# Substitutions in a minibinder against a bacterial response regulatory domain-containing protein

The target is a bacterial response regulatory domain-containing protein.

Target sequence: MSDMNMLNGKKVLAVDDEPDILAALVELLDMCEVVTASTFEEANELLISHDFDIAILDIMGVDGYGLLEIANRKSVPAVMLTAHAFTADNLVRTIKEGAYGYIPKEEITEIAAYLIDALNAQQKGENPWNAWQERLPSSYFERRWGAAWQDQDRDFWEQFKAGLKSRRTGKKKGPN

Starting binder sequence: QANYFRVIFRLMRLFRRRAEKISSPEDIERYLRYFRALRRNLARYMEENGISGEDEDVRRILELLERYESQIEAMLRNQ

In silico complex, binder last:
């Protein structure tokens, strides 16, 4: 049973150039104080002038990686929620650039759970990709990008998996 | 609960509108994946929260999702 109380009163910045996506996020997160932005410039101004607990950033149309850099400088954890930029290369980049999650828009109805995981990871100083990988396991990506989807970035993926295994006994995350 | 079903309905309408406006098979396939994900995620939500599939409002949403998915599949076949 997931504990939604963690989100009560949290201040969330949601950035996407599609109005219906923003409206859906506001409805899904009605326990939060959600502020929306539809352009890079609007989101940048908000990040500078307001304190947010977490951000939800689209990549395309709003320069999401540019916003991720700004959010990181402000110590605002960010999850990427994207459709057109949902690729293996962008997953690698999102992890390298310090996001707290990478979510396909088809999974938008589960956004609250991803935010809870990201906030928990930030609060405890833990690797945010542990919980994320349980929700979007390798089999999900294999179906979309093929069995060899990690081959181009093998050294990166070895380091990534080692960072997850820094926890003792990861039966759900390691080989049995 | 009511917010989740309202969001499902909003997303159904959004994805249907987007699929009607596009001509690329790749984009149509993407929206078909979205509809399938919505149906799968709704079914999981119902199971986790003990929501009966016999509820009339729930049944209507499930039927709409299935109908829209079929319409998008037909669009892909007509490419």
């Amino acid at each position: 049973m997931s504990d939604m109380n963690m989100l009560n009163g949290k201040k969330v910045l949601a950035v996407d150039d599609e109005p219906d996506i923003l409206a859906a996020l506001v409805e899904l997160l009605d326990m939060c104080e959600v502020v929306t932005a539809s352009t890079f410039e609007e989101a940048n101004e908000l990040l500078i002038s307001h304190d947010f607990d977490i951000a939800i950033l689209d990549i395309m149309g709003v320069d999401g990686y540019g916003l991720l850099e700004i959010a990181n400088r402000k110590s605002v954890p960010a999850v990427m929620l994207t459709a057109h930029a949902f690729t293996a290369d962008n997953l690698v980049r999102t992890i390298k650039e310090g996001a707290y999650g990478y979510i396909p828009k088809e999974e938008i109805t589960e956004i609250a759970a991803y935010l809870i995981d990201a906030l928990n990871a930030q609060q405890k100083g833990e690797n945010p990709w542990n919980a994320w990988q349980e929700r979007l396991p390798s089999s999900y990506f294999e179906r979309r990008w093929g069995a060899a989807w990690q081959d181009q970035d093998r050294d990166f993926w070895e380091q990534f998996k080692a960072g997850l295994k820094s926890r003792r006994t990861g039966k759900k995350k390691g080989p049995n | 609960q009511a917010n989740y079903f309202r969001v499902i309905f909003r997303l159904m309408r959004l994805f249907r509108r987007r699929a009607e406006k596009i001509s690329s098979p790749e984009d149509i396939e993407r929206y078909l994946r979205y509809f399938r994900a919505l149906r799968r995620n709704l079914a999981r939500y119902m199971e986790e929260n003990g929501i009966s599939g016999e509820d009339e409002d729930v049944r209507r949403i499930l039927e709409l999702l299935e109908r829209y998915e079929s319409q998008i599949e037909a669009m892909l076949r007509n490419q």

All structures and binding outcomes here are computational predictions, and none comes from an experiment.

## Variant 1: R30M

Predicted affinity following R30M turns out higher than that of the starting design. In the binder's second helix, R30 hydrogen-bonds to target H84, whereas methionine rests against that loop residue. A flexible nonpolar side chain may suit the histidine ring better than a charged one. This variant becomes the template, the best design so far, on which further substitutions are made.

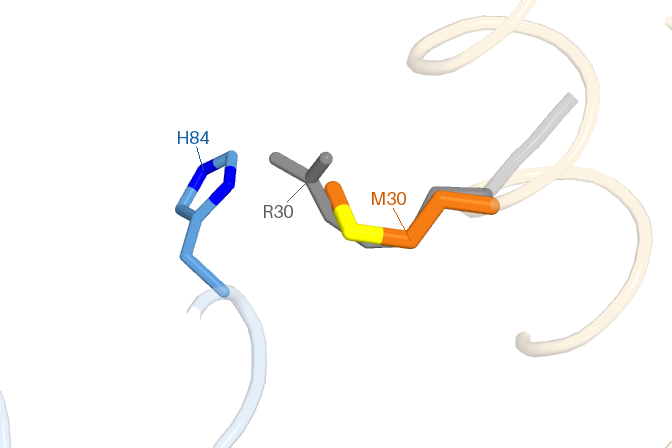
R30M beside target H84, with the old side chain in gray, the new one in orange and the target residue in blue. Dashes in these pictures mark polar contacts in a single prediction; the text goes by what most predictions agree on, which may be fewer bonds.

## Variant 2: R33H

Versus the template, R33H is predicted to bind worse. Binder R33, in helix 2, lies against target R144, bringing like charges together. Histidine keeps the contact and should ease the repulsion, so the contacts do not explain the loss. The template keeps R33.

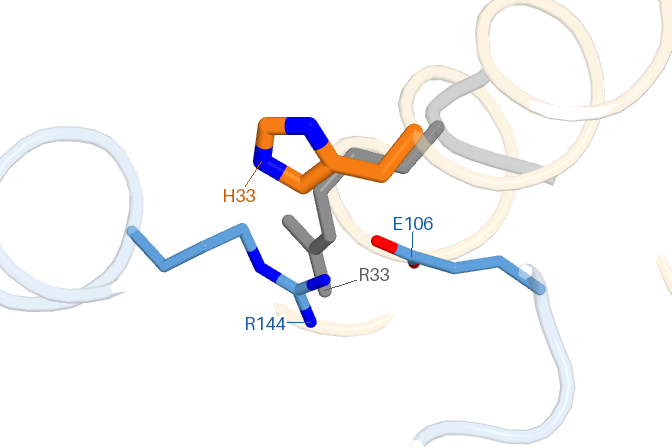
R33H with target E106 and R144.

## Variant 3: D27N, L38A and R44K

With D27N, L38A and R44K present, the binder's hold is expected to loosen greatly. In helix 2, D27 grazes target H84, L38 grazes target T109, and R44 forms a salt bridge with target E110. None of the replacements keeps a stable contact, and new packing elsewhere does not compensate. Shrinking L38 might also weaken the binder's core, but the effects cannot be separated. All three substitutions are dropped.

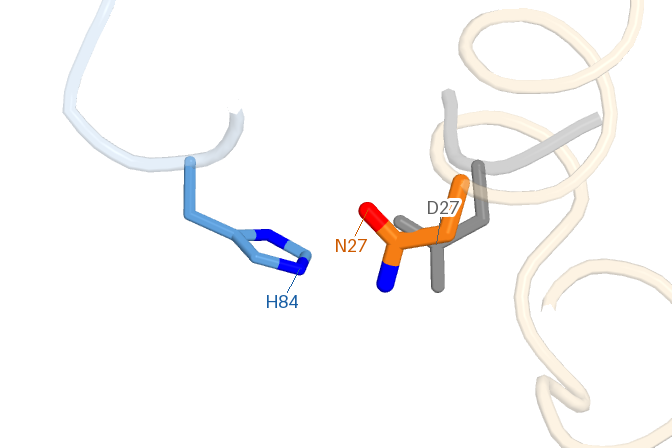
D27N with target H84.

## Variant 4: R18Q, R33H and R40K

Computed affinity after R18Q, R33H and R40K comes out lower. Binder Q18, in helix 1, trades a salt bridge with target E18 for a hydrogen bond, while binder K40 and N41 lose their links to target E107. Binder H33 gains hydrogen bonds to target E106 and R144. The lost charge pairs may matter, though R33H alone is already unfavorable in this template, which stays unchanged.

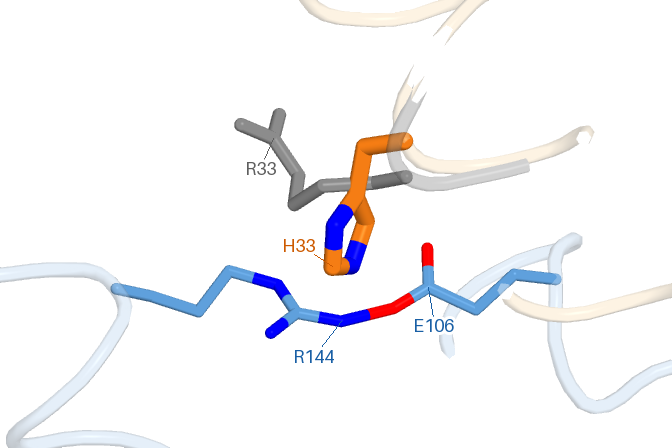
The R33H substitution of this variant, with target E106 and R144.

## Variant 5: Y4L, V7I and I8T

Compared with the template, the variant carrying Y4L, V7I and I8T binds worse in the prediction. In helix 1, Y4 sits against target T109, which leucine only brushes. Binder I7 contacts target E27 and L28 as valine does, and T8 loses a faint contact with T109. Hydrogen bonds from binder N3 to target D30 and binder N41 to target E107 also disappear. Losing the aromatic ring or adding bulk at position 7 could unsettle the helix. The substitutions are not kept.

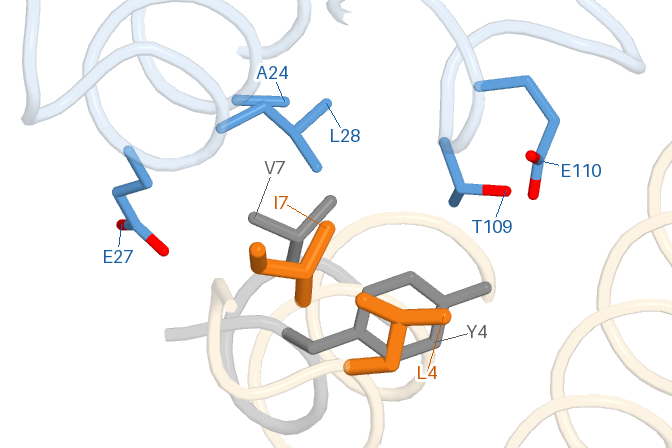
V7I and Y4L with target A24, E27, L28, T109 and E110.

## Variant 6: R6K, F15W and R33H

Provided R6K, F15W and R33H are present, the modelled hold on the target tightens. Binder K6 lies against target E27 as arginine does. In the same helix, W15 just reaches target K105, whereas F15 has no lasting contact. Binder H33 leaves target R144 and skims E106.

Since R33H alone is unfavorable, the gain plausibly comes from the larger ring at 15, the lysine at 6 or the combination. All three enter the template.

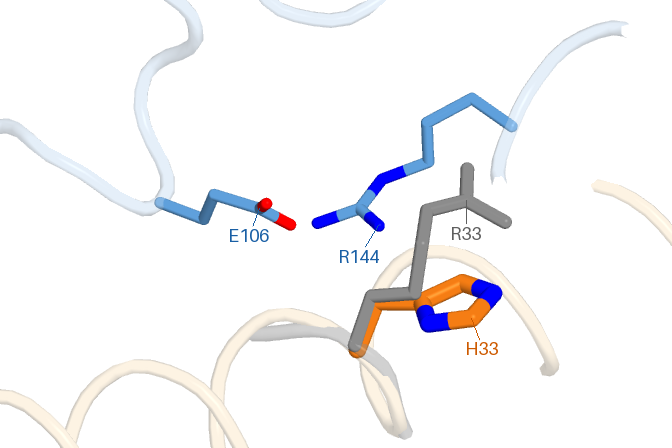
R33H in this variant, shown with target E106 and R144.

## Variant 7: V7A

Predicted affinity following V7A turns out much higher. Binder V7 contacts E27 and L28 on a target helix. Alanine keeps L28, nestles against A24 and makes a backbone hydrogen bond to E27. Elsewhere, binder Y4 gains target L28, binder L11 gains target A24, and binder N41 recovers its hydrogen bond to target E107.

The smaller side chain probably lets the helices sit closer, which shows how removing atoms at one position can improve packing around it. V7A joins the template.

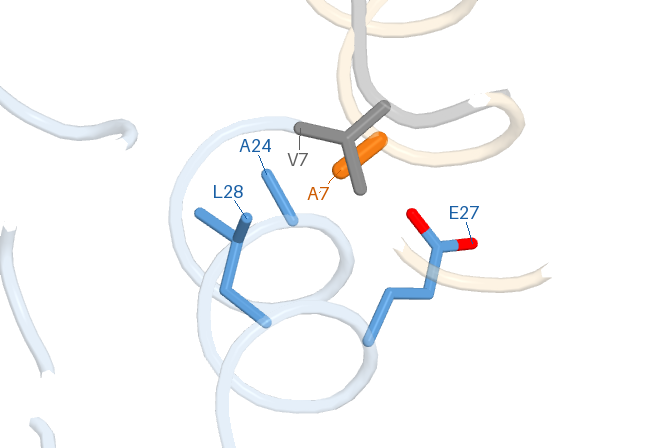
V7A with target A24, E27 and L28.

## Variant 8: R40K

Versus the template, R40K is predicted to bind about equally well. Here lysine preserves the salt bridge from binder helix 2 to target E107, which it fails to do in variant 4. Either positive side chain seems adequate when its surroundings let it reach. The template retains R40.

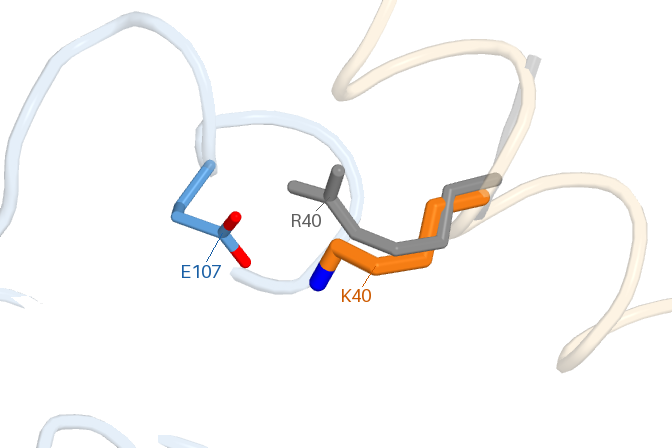
R40K with target E107.

## Variant 9: I72A

With I72A in place, the binder's grip is expected to stay about the same. Position 72 lies in helix 3, and neither side chain engages the target, which probably explains the tolerance. The substitution is not carried forward.

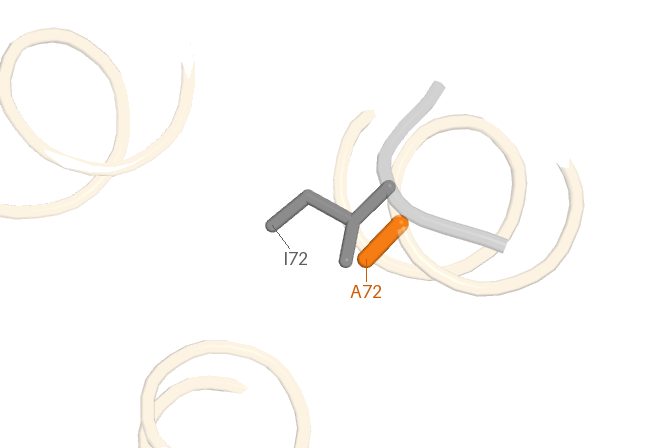
I72A, with no target residue near enough to be drawn.

## Variant 10: N3S, Y4H and R10N

Computed affinity after N3S, Y4H and R10N is far lower. Binder R10 stretches from helix 1 across target D20, A23, A24 and E27, forming salt bridges with the acidic residues. The short, neutral asparagine sustains none of this. Binder H4 keeps target L28 but loses T109, while S3 preserves the hydrogen bond to target D30. Binder A7 loses its backbone hydrogen bond, although K6 gains a salt bridge with target E27.

Losing R10 looks like the main cause, but this variant does not isolate it. The template stands.

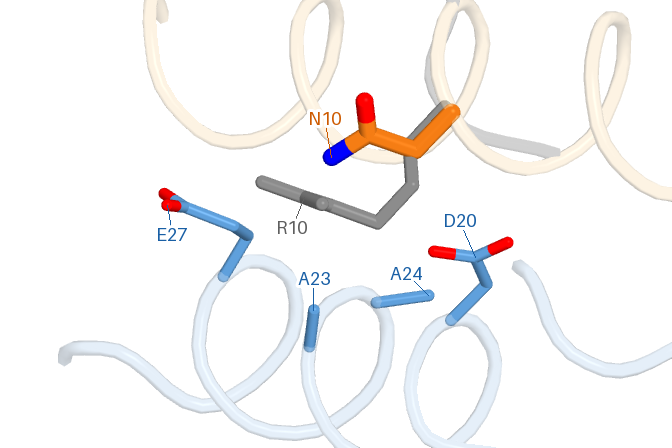
R10N with target D20, A23, A24 and E27.

## Variant 11: R18Q

Set against the template, R18Q binds about as well in the model. Binder R18 lies along target E18 and pairs with its charge, while glutamine makes only glancing contact. This salt bridge appears to add little, perhaps because water competes well for both charges. R18 stays.

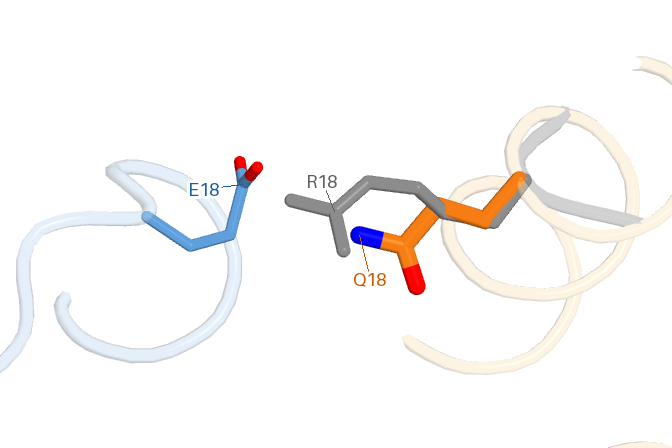
R18Q with target E18.

## Variant 12: R44Q

When R44Q is present, the predicted hold is essentially unchanged. Glutamine gives up the salt bridge from binder helix 2 to target E110. That suggests the large loss in variant 3 involves more than breaking this pair. The template keeps R44.

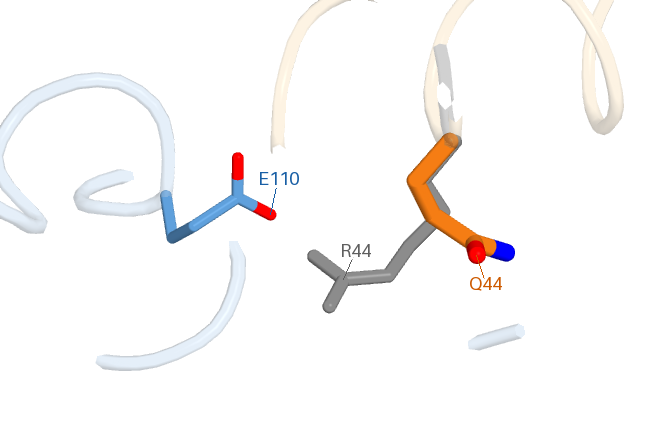
R44Q with target E110.

## Variant 13: R16Q, R18Q and I72A

Modelled affinity following R16Q, R18Q and I72A turns out about the same. Binder positions 16 and 72 have no stable target contact before or after, and Q18 again gives up the salt bridge with target E18. The result agrees with the single substitutions at 18 and 72, and none of the three is adopted.

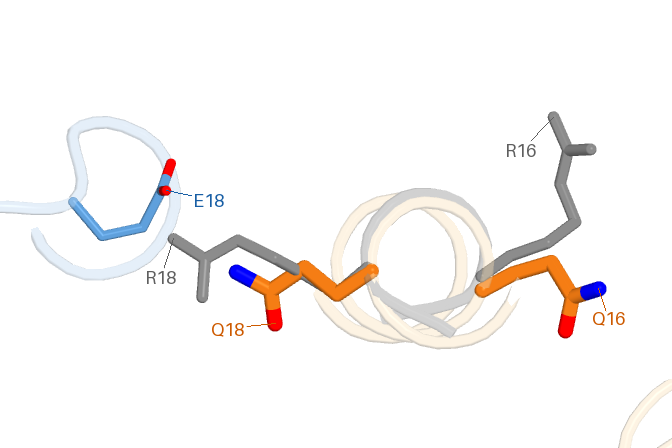
R18Q and R16Q with target E18.

## Variant 14: K6N, R10K and R40H

Versus the template, the variant with K6N, R10K and R40H is predicted to bind far worse. Binder N6 still touches target E27. Binder K10 keeps target A23 and the E27 salt bridge but loses D20 and A24. Binder H40 loses target E107, and A7 again loses its backbone hydrogen bond.

Lysine's compact charged tip may be unable to replace arginine's broad guanidinium group at position 10, though the other substitutions could share the blame. The template is retained.

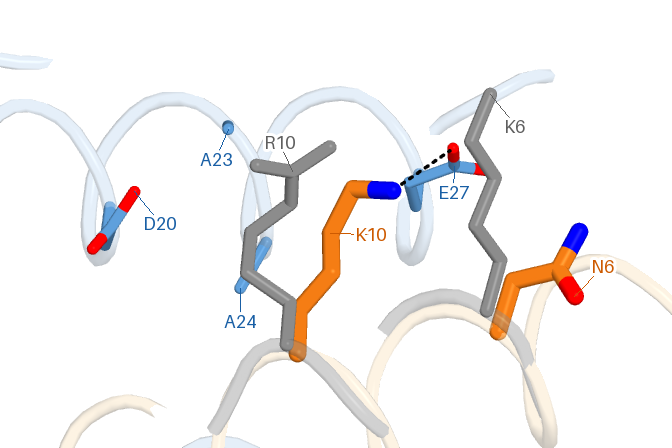
R10K and K6N with target D20, A23, A24 and E27.

## Variant 15: R17N

With R17N, the binder's hold is expected to remain much as it is. Asparagine removes a salt bridge from helix 1 to target D20. Binder R10 also pairs with D20 in the template, which may make R17 dispensable. The substitution is not kept.

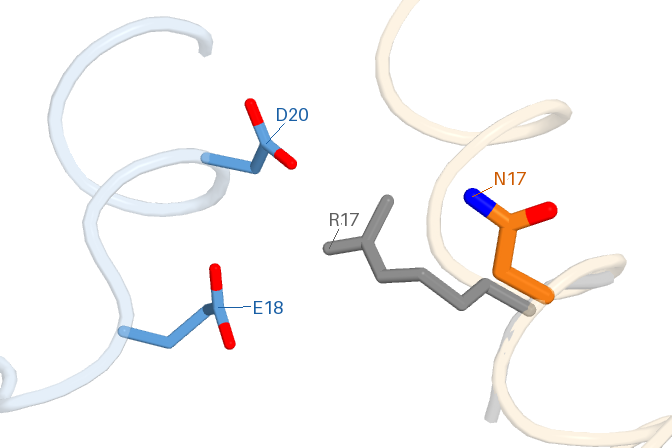
R17N with target E18 and D20.

## The final design: R6K, V7A, F15W, R30M and R33H

The best design is variant 7, which is predicted to bind far better than the starting design and has a confidently modelled interface.

Final binder sequence: QANYFKAIFRLMRLWRRRAEKISSPEDIEMYLHYFRALRRNLARYMEENGISGEDEDVRRILELLERYESQIEAMLRNQ

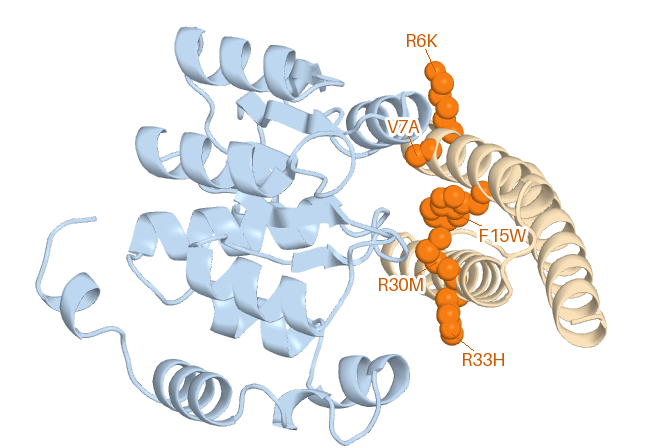
The whole final complex, with the target in pale blue, the binder in pale orange and the side chains that differ from the start as orange spheres.

## What this target wants from a binder

The predictions favor a binder whose first helix fits closely against target D20 through L28. The clearest evidence is for a small side chain, alanine, at binder position 7. Around it, binder Y4 covers target L28 and T109, L11 meets target A24 and I108, L14 meets target I21, and W15 rests on target I108. Arginine appears preferred at binder position 10, where it spans target D20 and E27, although it is only ever replaced alongside other residues.

On helix 2, the predictions favor methionine at 30 against target H84 and accept arginine or lysine at 40 opposite target E107. Binder N41 adds hydrogen bonds to the same target loop. The salt bridges from binder R17, R18 and R44 can each be given up at little predicted cost.

The predictions argue against extra bulk at binder position 7 and against R33H alone in the early template. They also disfavor the combinations that replace Y4 or R10, and the one that shortens L38 alongside D27N and R44K.